# Tuning a nanobody against a DUF4265 protein

The target is a DUF4265 domain-containing protein from unclassified Roseateles.

Target sequence: MAVWQFDVQLFQVSLDVPLPSGTRGEAWRLLPARFGANVALVDGWIAFGDEAGNRVDLVELEHDECELHARFDARSSDLEDFVARVCELAIQLGCQFYCDELSETIAPVPAALKHALQRSVAWRYALDPGSFLSGL

Starting nanobody, numbered sequentially: EVQLVESGGGVVQPGGSLRLSCAASGSISSFNVMAWYRQAPGKQRELVALIDSDGYTASADSVKGRFTISRVNAKDTVYLQMNSLRPEDTALYYCYMLYRSDPYTRNYWGQGTLVTVSS

In silico complex, binder last:
Amino acid sequence: MAVWQFDVQLFQVSLDVPLPSGTRGEAWRLLPARFGANVALVDGWIAFGDEAGNRVDLVELEHDECELHARFDARSSDLEDFVARVCELAIQLGCQFYCDELSETIAPVPAALKHALQRSVAWRYALDPGSFLSGL
Amino acid sequence: EVQLVESGGGVVQPGGSLRLSCAASGSISSFNVMAWYRQAPGKQRELVALIDSDGYTASADSVKGRFTISRVNAKDTVYLQMNSLRPEDTALYYCYMLYRSDPYTRNYWGQGTLVTVSS
Repeated sequence: MAVWQFDVQLFQVSLDVPLPSGTRGEAWRLLPARFGANVALVDGWIAFGDEAGNRVDLVELEHDECELHARFDARSSDLEDFVARVCELAIQLGCQFYCDELSETIAPVPAALKHALQRSVAWRYALDPGSFLSGL
Repeated sequence: EVQLVESGGGVVQPGGSLRLSCAASGSISSFNVMAWYRQAPGKQRELVALIDSDGYTASADSVKGRFTISRVNAKDTVYLQMNSLRPEDTALYYCYMLYRSDPYTRNYWGQGTLVTVSS
């Protein structure tokens, strides 16, 4: 995980519960249309979008279950658009976000997700790496 | 636990050059940021130069054009080439590496290597 990366997990009920049966099929329909090309990072872990940048990952589990993760590159010029698209995906799938770095649940609202991103290490580094390191 | 060991410090005349090395006990390919800091007696520690895993570099204005940070991942080593040295560059120089493992950030510091610039 790079210092400019910010990750959230999409979830419905709790983080302990994979997304329900049927969500994997819907993800395969929605992710290419919304985020573009995909690549398998490893078997059963598929990244949609920019592998090195802004992307959404589908993790395929047993029994037609899955997980969805969004990775943000805080240096990217299309962050605001990507935030909006991830929120639209979450709304479509009945999901909220969890950010492990902040230990917070985040509503699927662009302002809320952007606010969480702006409090991250990734954001502080991307604004000015020298200033971030000088504050250590 | 990764250990960082600096070397290459010493005594040099003004205008001279030195190359500092920082050898890591493990692979540096997974580190996100590598940097050199320095601390002169009675002063606060200051950032001298940084390099990140994408190859972005930056340096303090006081050393710009004179100092160059680089890395060789195959040797697990980060370097600081110091040219046109001045007495005000006299300090203990520290290697620093940052590893990010969400939700945690790990900071690794070397013990330092002394650079003295005097006639």

Every structure and every effect on binding described here is predicted by computation rather than measured.

## CDR1 and the target's N-terminus

The first variant, F31→D, replaces a CDR1 phenylalanine that has no steady contact with the target. It leaves the binder's predicted hold tighter than the starting design's and becomes the reference, the design that new variants build on and are compared with.

D31 rests against target A2, and binder R100 gains a backbone hydrogen bond with target M1. A small acidic residue may suit the target's N-terminus better than an unpartnered ring.

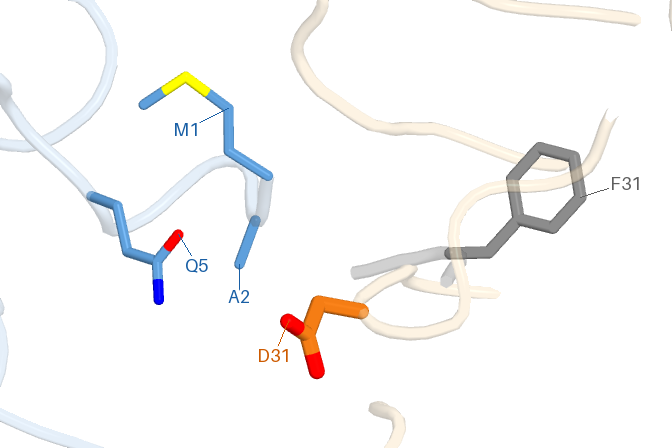
F31→D near target M1, A2 and Q5, with the old side chain in gray (overlaid on the new pose), the new one in orange and the target's residues in blue. Only one of the repeated predictions is pictured each time, with dashes for its possible hydrogen bonds; the discussion ignores those that don't recur across predictions.

## Across the three loops

D52→S/Y96→W/P103→F changes a CDR2 aspartate touching target W4 and R75, a CDR3 tyrosine on target L133 and L136, and a CDR3 proline on target D100. The computed outcome is strongly negative for binding, and the binder cannot be placed reliably. Lost charge or added bulk could be responsible.

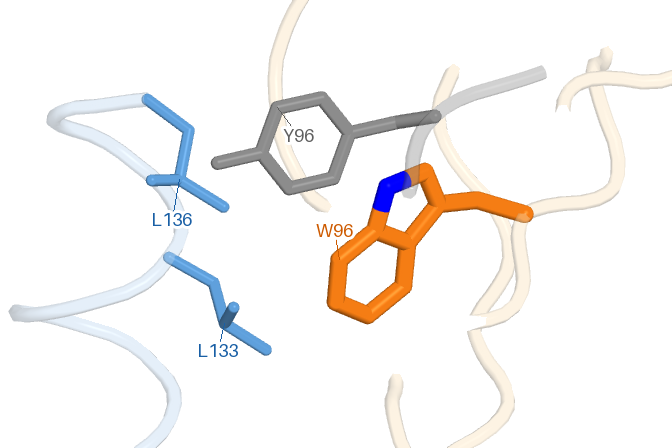
Y96→W beside target L133 and L136.

S29→E/S53→G/Y99→I alters one residue in each loop. Binder S29 and Y99 only graze target M1, and S53 grazes target W4. Together the mutations greatly weaken predicted binding. No dependable pose emerges, and such faint contacts do not explain the loss.

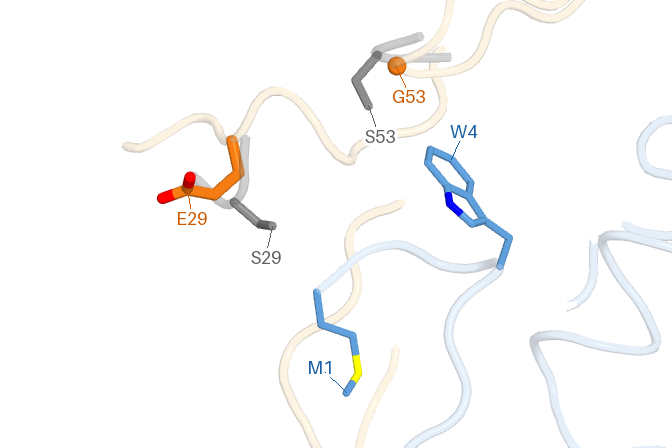
S29→E and S53→G with target M1 and W4.

In V33→L/A58→E/R100→K, the CDR1 valine lies on target W4 and Y125, and the CDR2 alanine has no steady partner. The CDR3 arginine runs along target M1, A2 and V3 and forms a salt bridge with E101. With these mutations the modelled interaction is reinforced, and the variant becomes the reference.

L33 spans target Y125 and L133. E58 hydrogen-bonds to the backbone of target G130, despite the nearby negative charge of D128. K100 keeps the salt bridge and bonds to the backbone of target Q5. Binder D52 also trades its salt bridge with target R75 for a hydrogen bond to Y125. Better hydrophobic filling and new hydrogen bonds may both help, but no single mutation can take the credit.

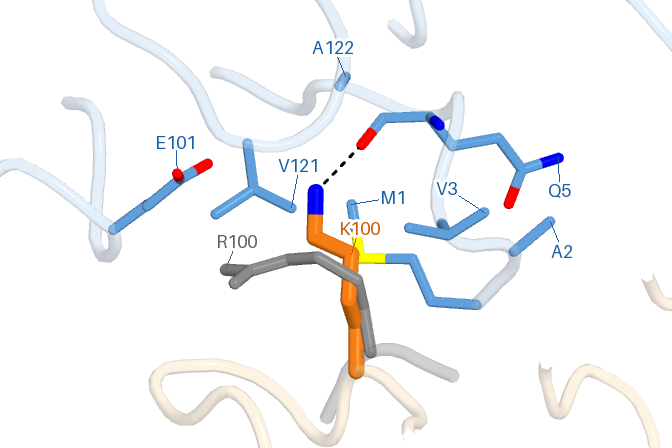
R100→K among target M1, V3, Q5 and E101.

D31→V/Y96→V/K100→D replaces the aspartate on target M1 and A2, the tyrosine on target L136 and the lysine paired with target E101. Predicted binding moves sharply downward, and the binder's placement becomes uncertain. Putting an acid opposite E101 is a plausible cause, although either valine could contribute.

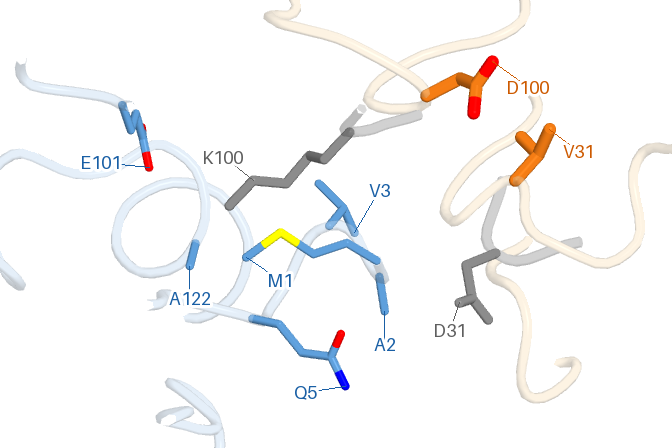
K100→D and D31→V, overlaid on the reference pose near target M1, A2 and E101.

## CDR2 beside target W4 and R75

D54→F removes an aspartate that lies against target W4 and forms a salt bridge with R75. Against the reference, it likely loses on predicted binding, and by a wide margin.

F54 still touches W4 but cannot pair with a charge. Binder D52 takes up R75 and lets go of target Y125, while binder Y56 loses target P129. An aspartate at 54 may satisfy R75 and so leave D52 available for Y125.

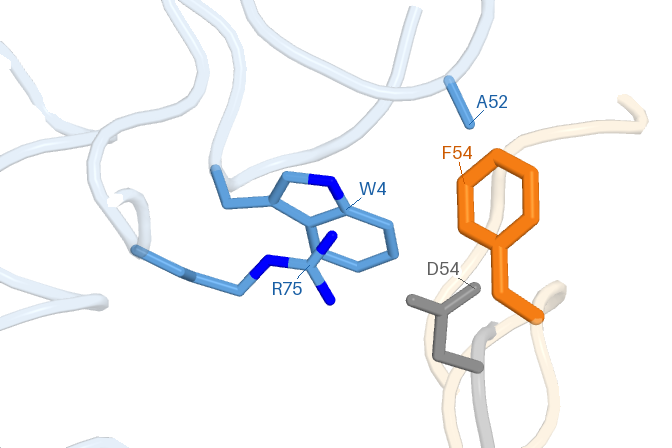
D54→F beside target W4 and R75.

D52→I replaces the neighboring aspartate, which touches target W4 and hydrogen-bonds to Y125. It leaves the predicted hold far looser, with no trustworthy pose. Branched, nonpolar isoleucine can neither accept that hydrogen bond nor pair with R75, which probably explains the loss.

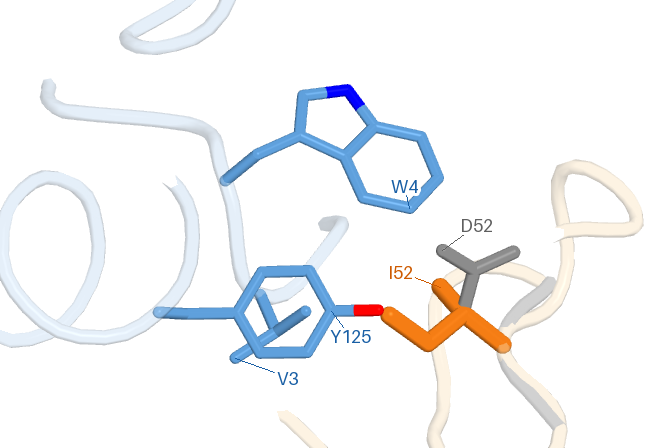
D52→I, overlaid on the reference pose near target V3, W4 and Y125.

## CDR3 and the target's acidic pair

L33→I/K100→F/P103→S changes the leucine on target Y125 and L133, the lysine linking the target's N-terminus to E101, and the proline on target D100. The computed effect on binding is strongly negative. Without a reliable pose the cause is open, though phenylalanine cannot offer the charge that lysine presents to E101.

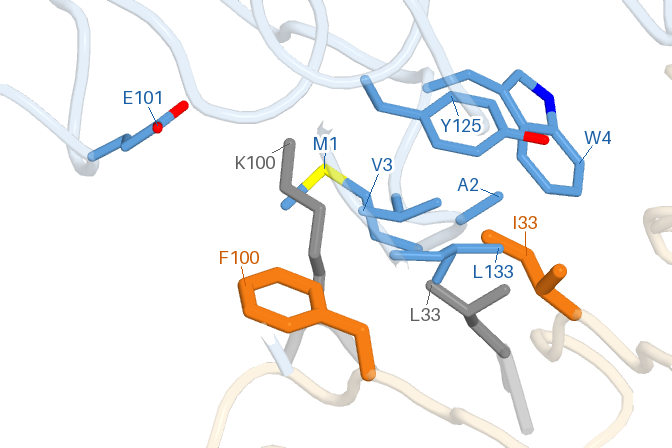
K100→F and L33→I with target V3, E101, Y125 and L133.

K100→R restores the original arginine in place of the lysine that contacts target M1, V3, Q5 and E101. It has essentially no effect on predicted binding, so the reference keeps lysine.

Arginine retains the salt bridge, hydrogen-bonds to M1 instead of Q5, and also reaches target A2 and V121. Either long, positive side chain seems to serve, which suggests that the earlier gain came from V33→L, A58→E or both.

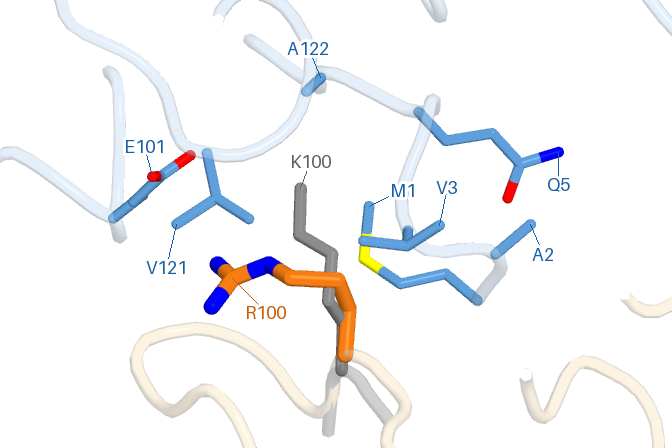
K100→R among target M1, Q5, E101 and V121.

Y96→N/D102→E/P103→D replaces the tyrosine on target L136, an aspartate that just brushes target D100, and the proline resting on that same residue. These mutations badly undermine the modelled interaction, and no convincing pose remains. Losing the aromatic ring and crowding more negative charge beside target D100 are both possible causes.

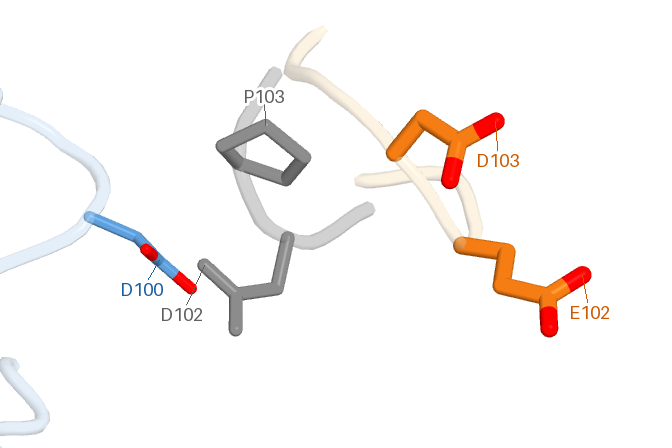
D102→E and P103→D, overlaid on the reference pose beside target D100.

## The CDR2 turn

S53→N enlarges a serine that lightly touches target A2 and W4. The predicted direction for binding is downward.

N53 only skims W4, while binder D54 loses its contact with that ring and binder D52 switches from target Y125 to R75. The larger side chain seems to unsettle its neighbors without adding much itself.

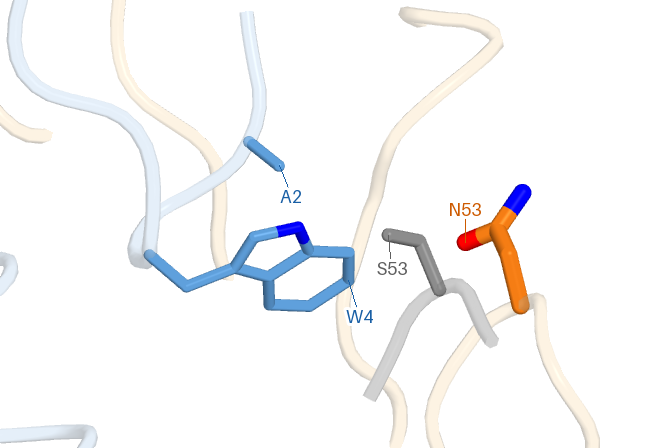
S53→N near target A2 and W4.

S53→N/D54→E/K100→R repeats that mutation, lengthens the acid on target W4 and R75, and swaps the lysine facing target E101 for arginine. Against the reference, it likely loses heavily on predicted binding.

N53 now hydrogen-bonds to R75, and E54 and R100 preserve their positions' salt bridges. However, E54 sits near negatively charged target D73, binder D52 loses target Y125, and binder Y56 loses target P129. Since arginine alone is neutral, the CDR2 pair is the likelier cause: the acid's length may matter as well as its charge.

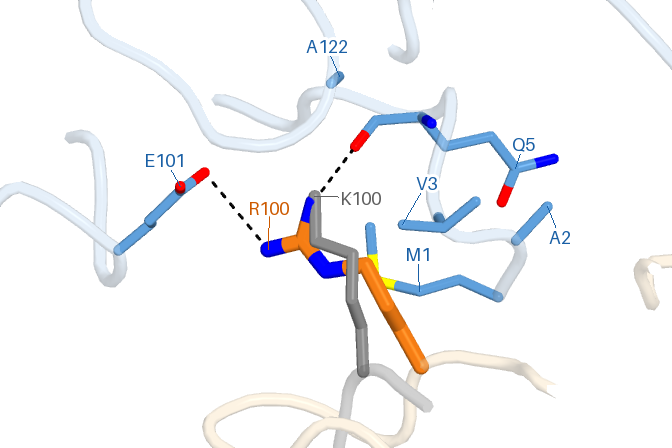
K100→R in this variant, with target M1, V3, Q5 and E101.

## CDR3 along the target's helices

L98→Y puts a larger, aromatic residue where leucine nestles against target V3 and F132. It leaves the predicted hold looser.

Y98 keeps both contacts and adds target V121, while binder K100 loses its salt bridge with target E101. The ring may crowd a space that leucine already fills adequately.

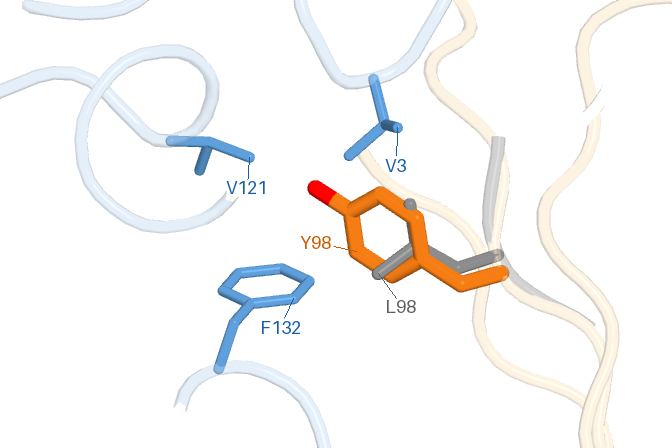
L98→Y among target V3, V121 and F132.

P103→A trims the proline that rests on target D100. The computed outcome is positive for binding, and this variant becomes the reference.

A103 still touches D100. Elsewhere, binder L33, Y96 and K100 gain contacts with target V3, L133 and V121, respectively. Removing proline's backbone constraint may let the binder settle more snugly. Binder D31 loses target A2 and K100 loses its salt bridge, so that bridge appears dispensable here, and its loss alone probably does not explain L98→Y.

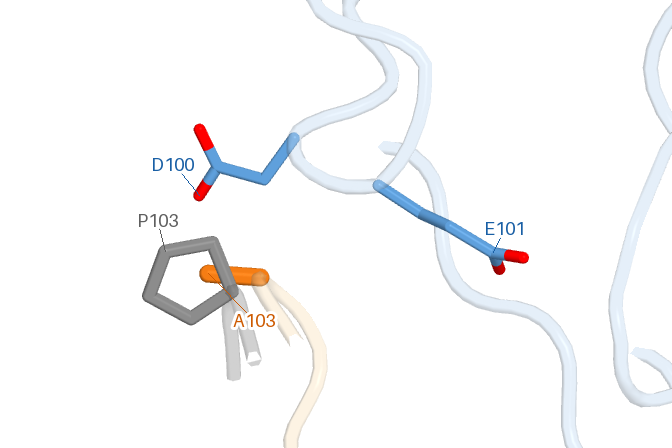
P103→A beside target D100 and E101.

S30→R/T105→L/N107→Q changes a CDR3 threonine on target V121, along with a CDR1 serine and a CDR3 asparagine that lack steady contacts. It greatly weakens predicted binding.

R30 finds no steady partner, L105 stays on V121, and Q107 just reaches target L136. These contacts explain little, but binder D52 again leaves target Y125 for R75, and binder D31 slips from target M1 to A2, suggesting a wider shift in fit.

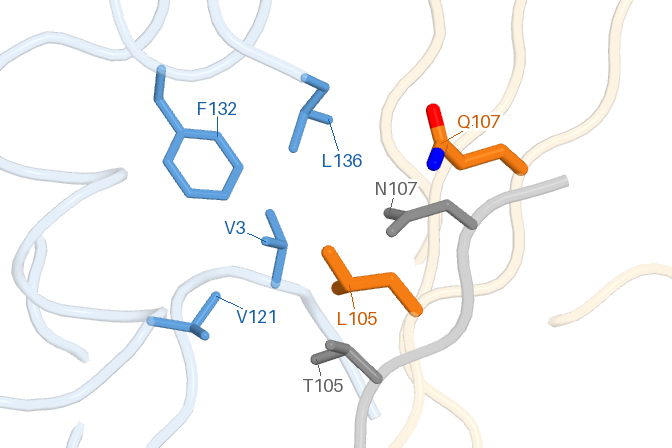
T105→L and N107→Q with target V3, V121, F132 and L136.

## The whole interface

The best design carries F31→D/V33→L/A58→E/R100→K/P103→A. It is predicted to bind far better than the starting nanobody, and its interface is modelled with confidence.

Final sequence: EVQLVESGGGVVQPGGSLRLSCAASGSISSDNLMAWYRQAPGKQRELVALIDSDGYTESADSVKGRFTISRVNAKDTVYLQMNSLRPEDTALYYCYMLYKSDAYTRNYWGQGTLVTVSS

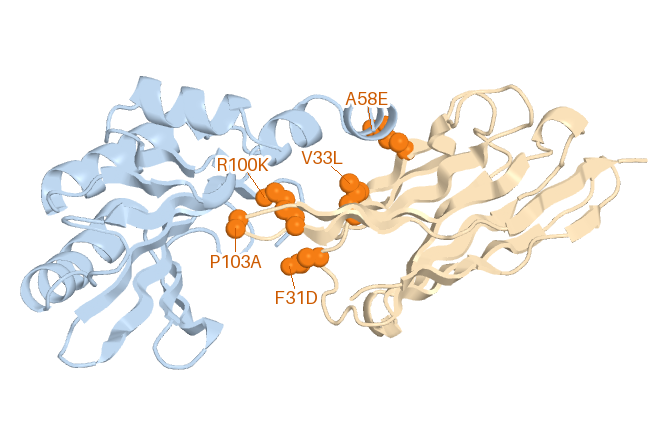
The final complex, with the target in pale blue, the binder in pale orange and the side chains that differ from the start as orange spheres.

The predictions favor a binder that covers the target's nonpolar surface around V3, Y125 and P129 to L136. Binder L33, L47, L50, Y56, Y96 and L98 do this with leucine and tyrosine side chains, while binder Y37, R45 and E58 hydrogen-bond to the target's backbone. Several of these positions are never varied, so their roles rest on modelled contacts alone.

In CDR2, the predictions favor short acids at 52 and 54, facing target Y125 and R75, with serine between them. Elsewhere on the binder they prefer aspartate to phenylalanine at 31 and alanine to proline at 103, and they accept either lysine or arginine at 100.

The single mutations argue against hydrophobic replacements for the CDR2 acids, asparagine at 53 and tyrosine at 98. With less certainty, because the evidence comes from combined mutations, the predictions also discourage replacing Y96, removing the positive charge at binder position 100 and adding acids beside target D100.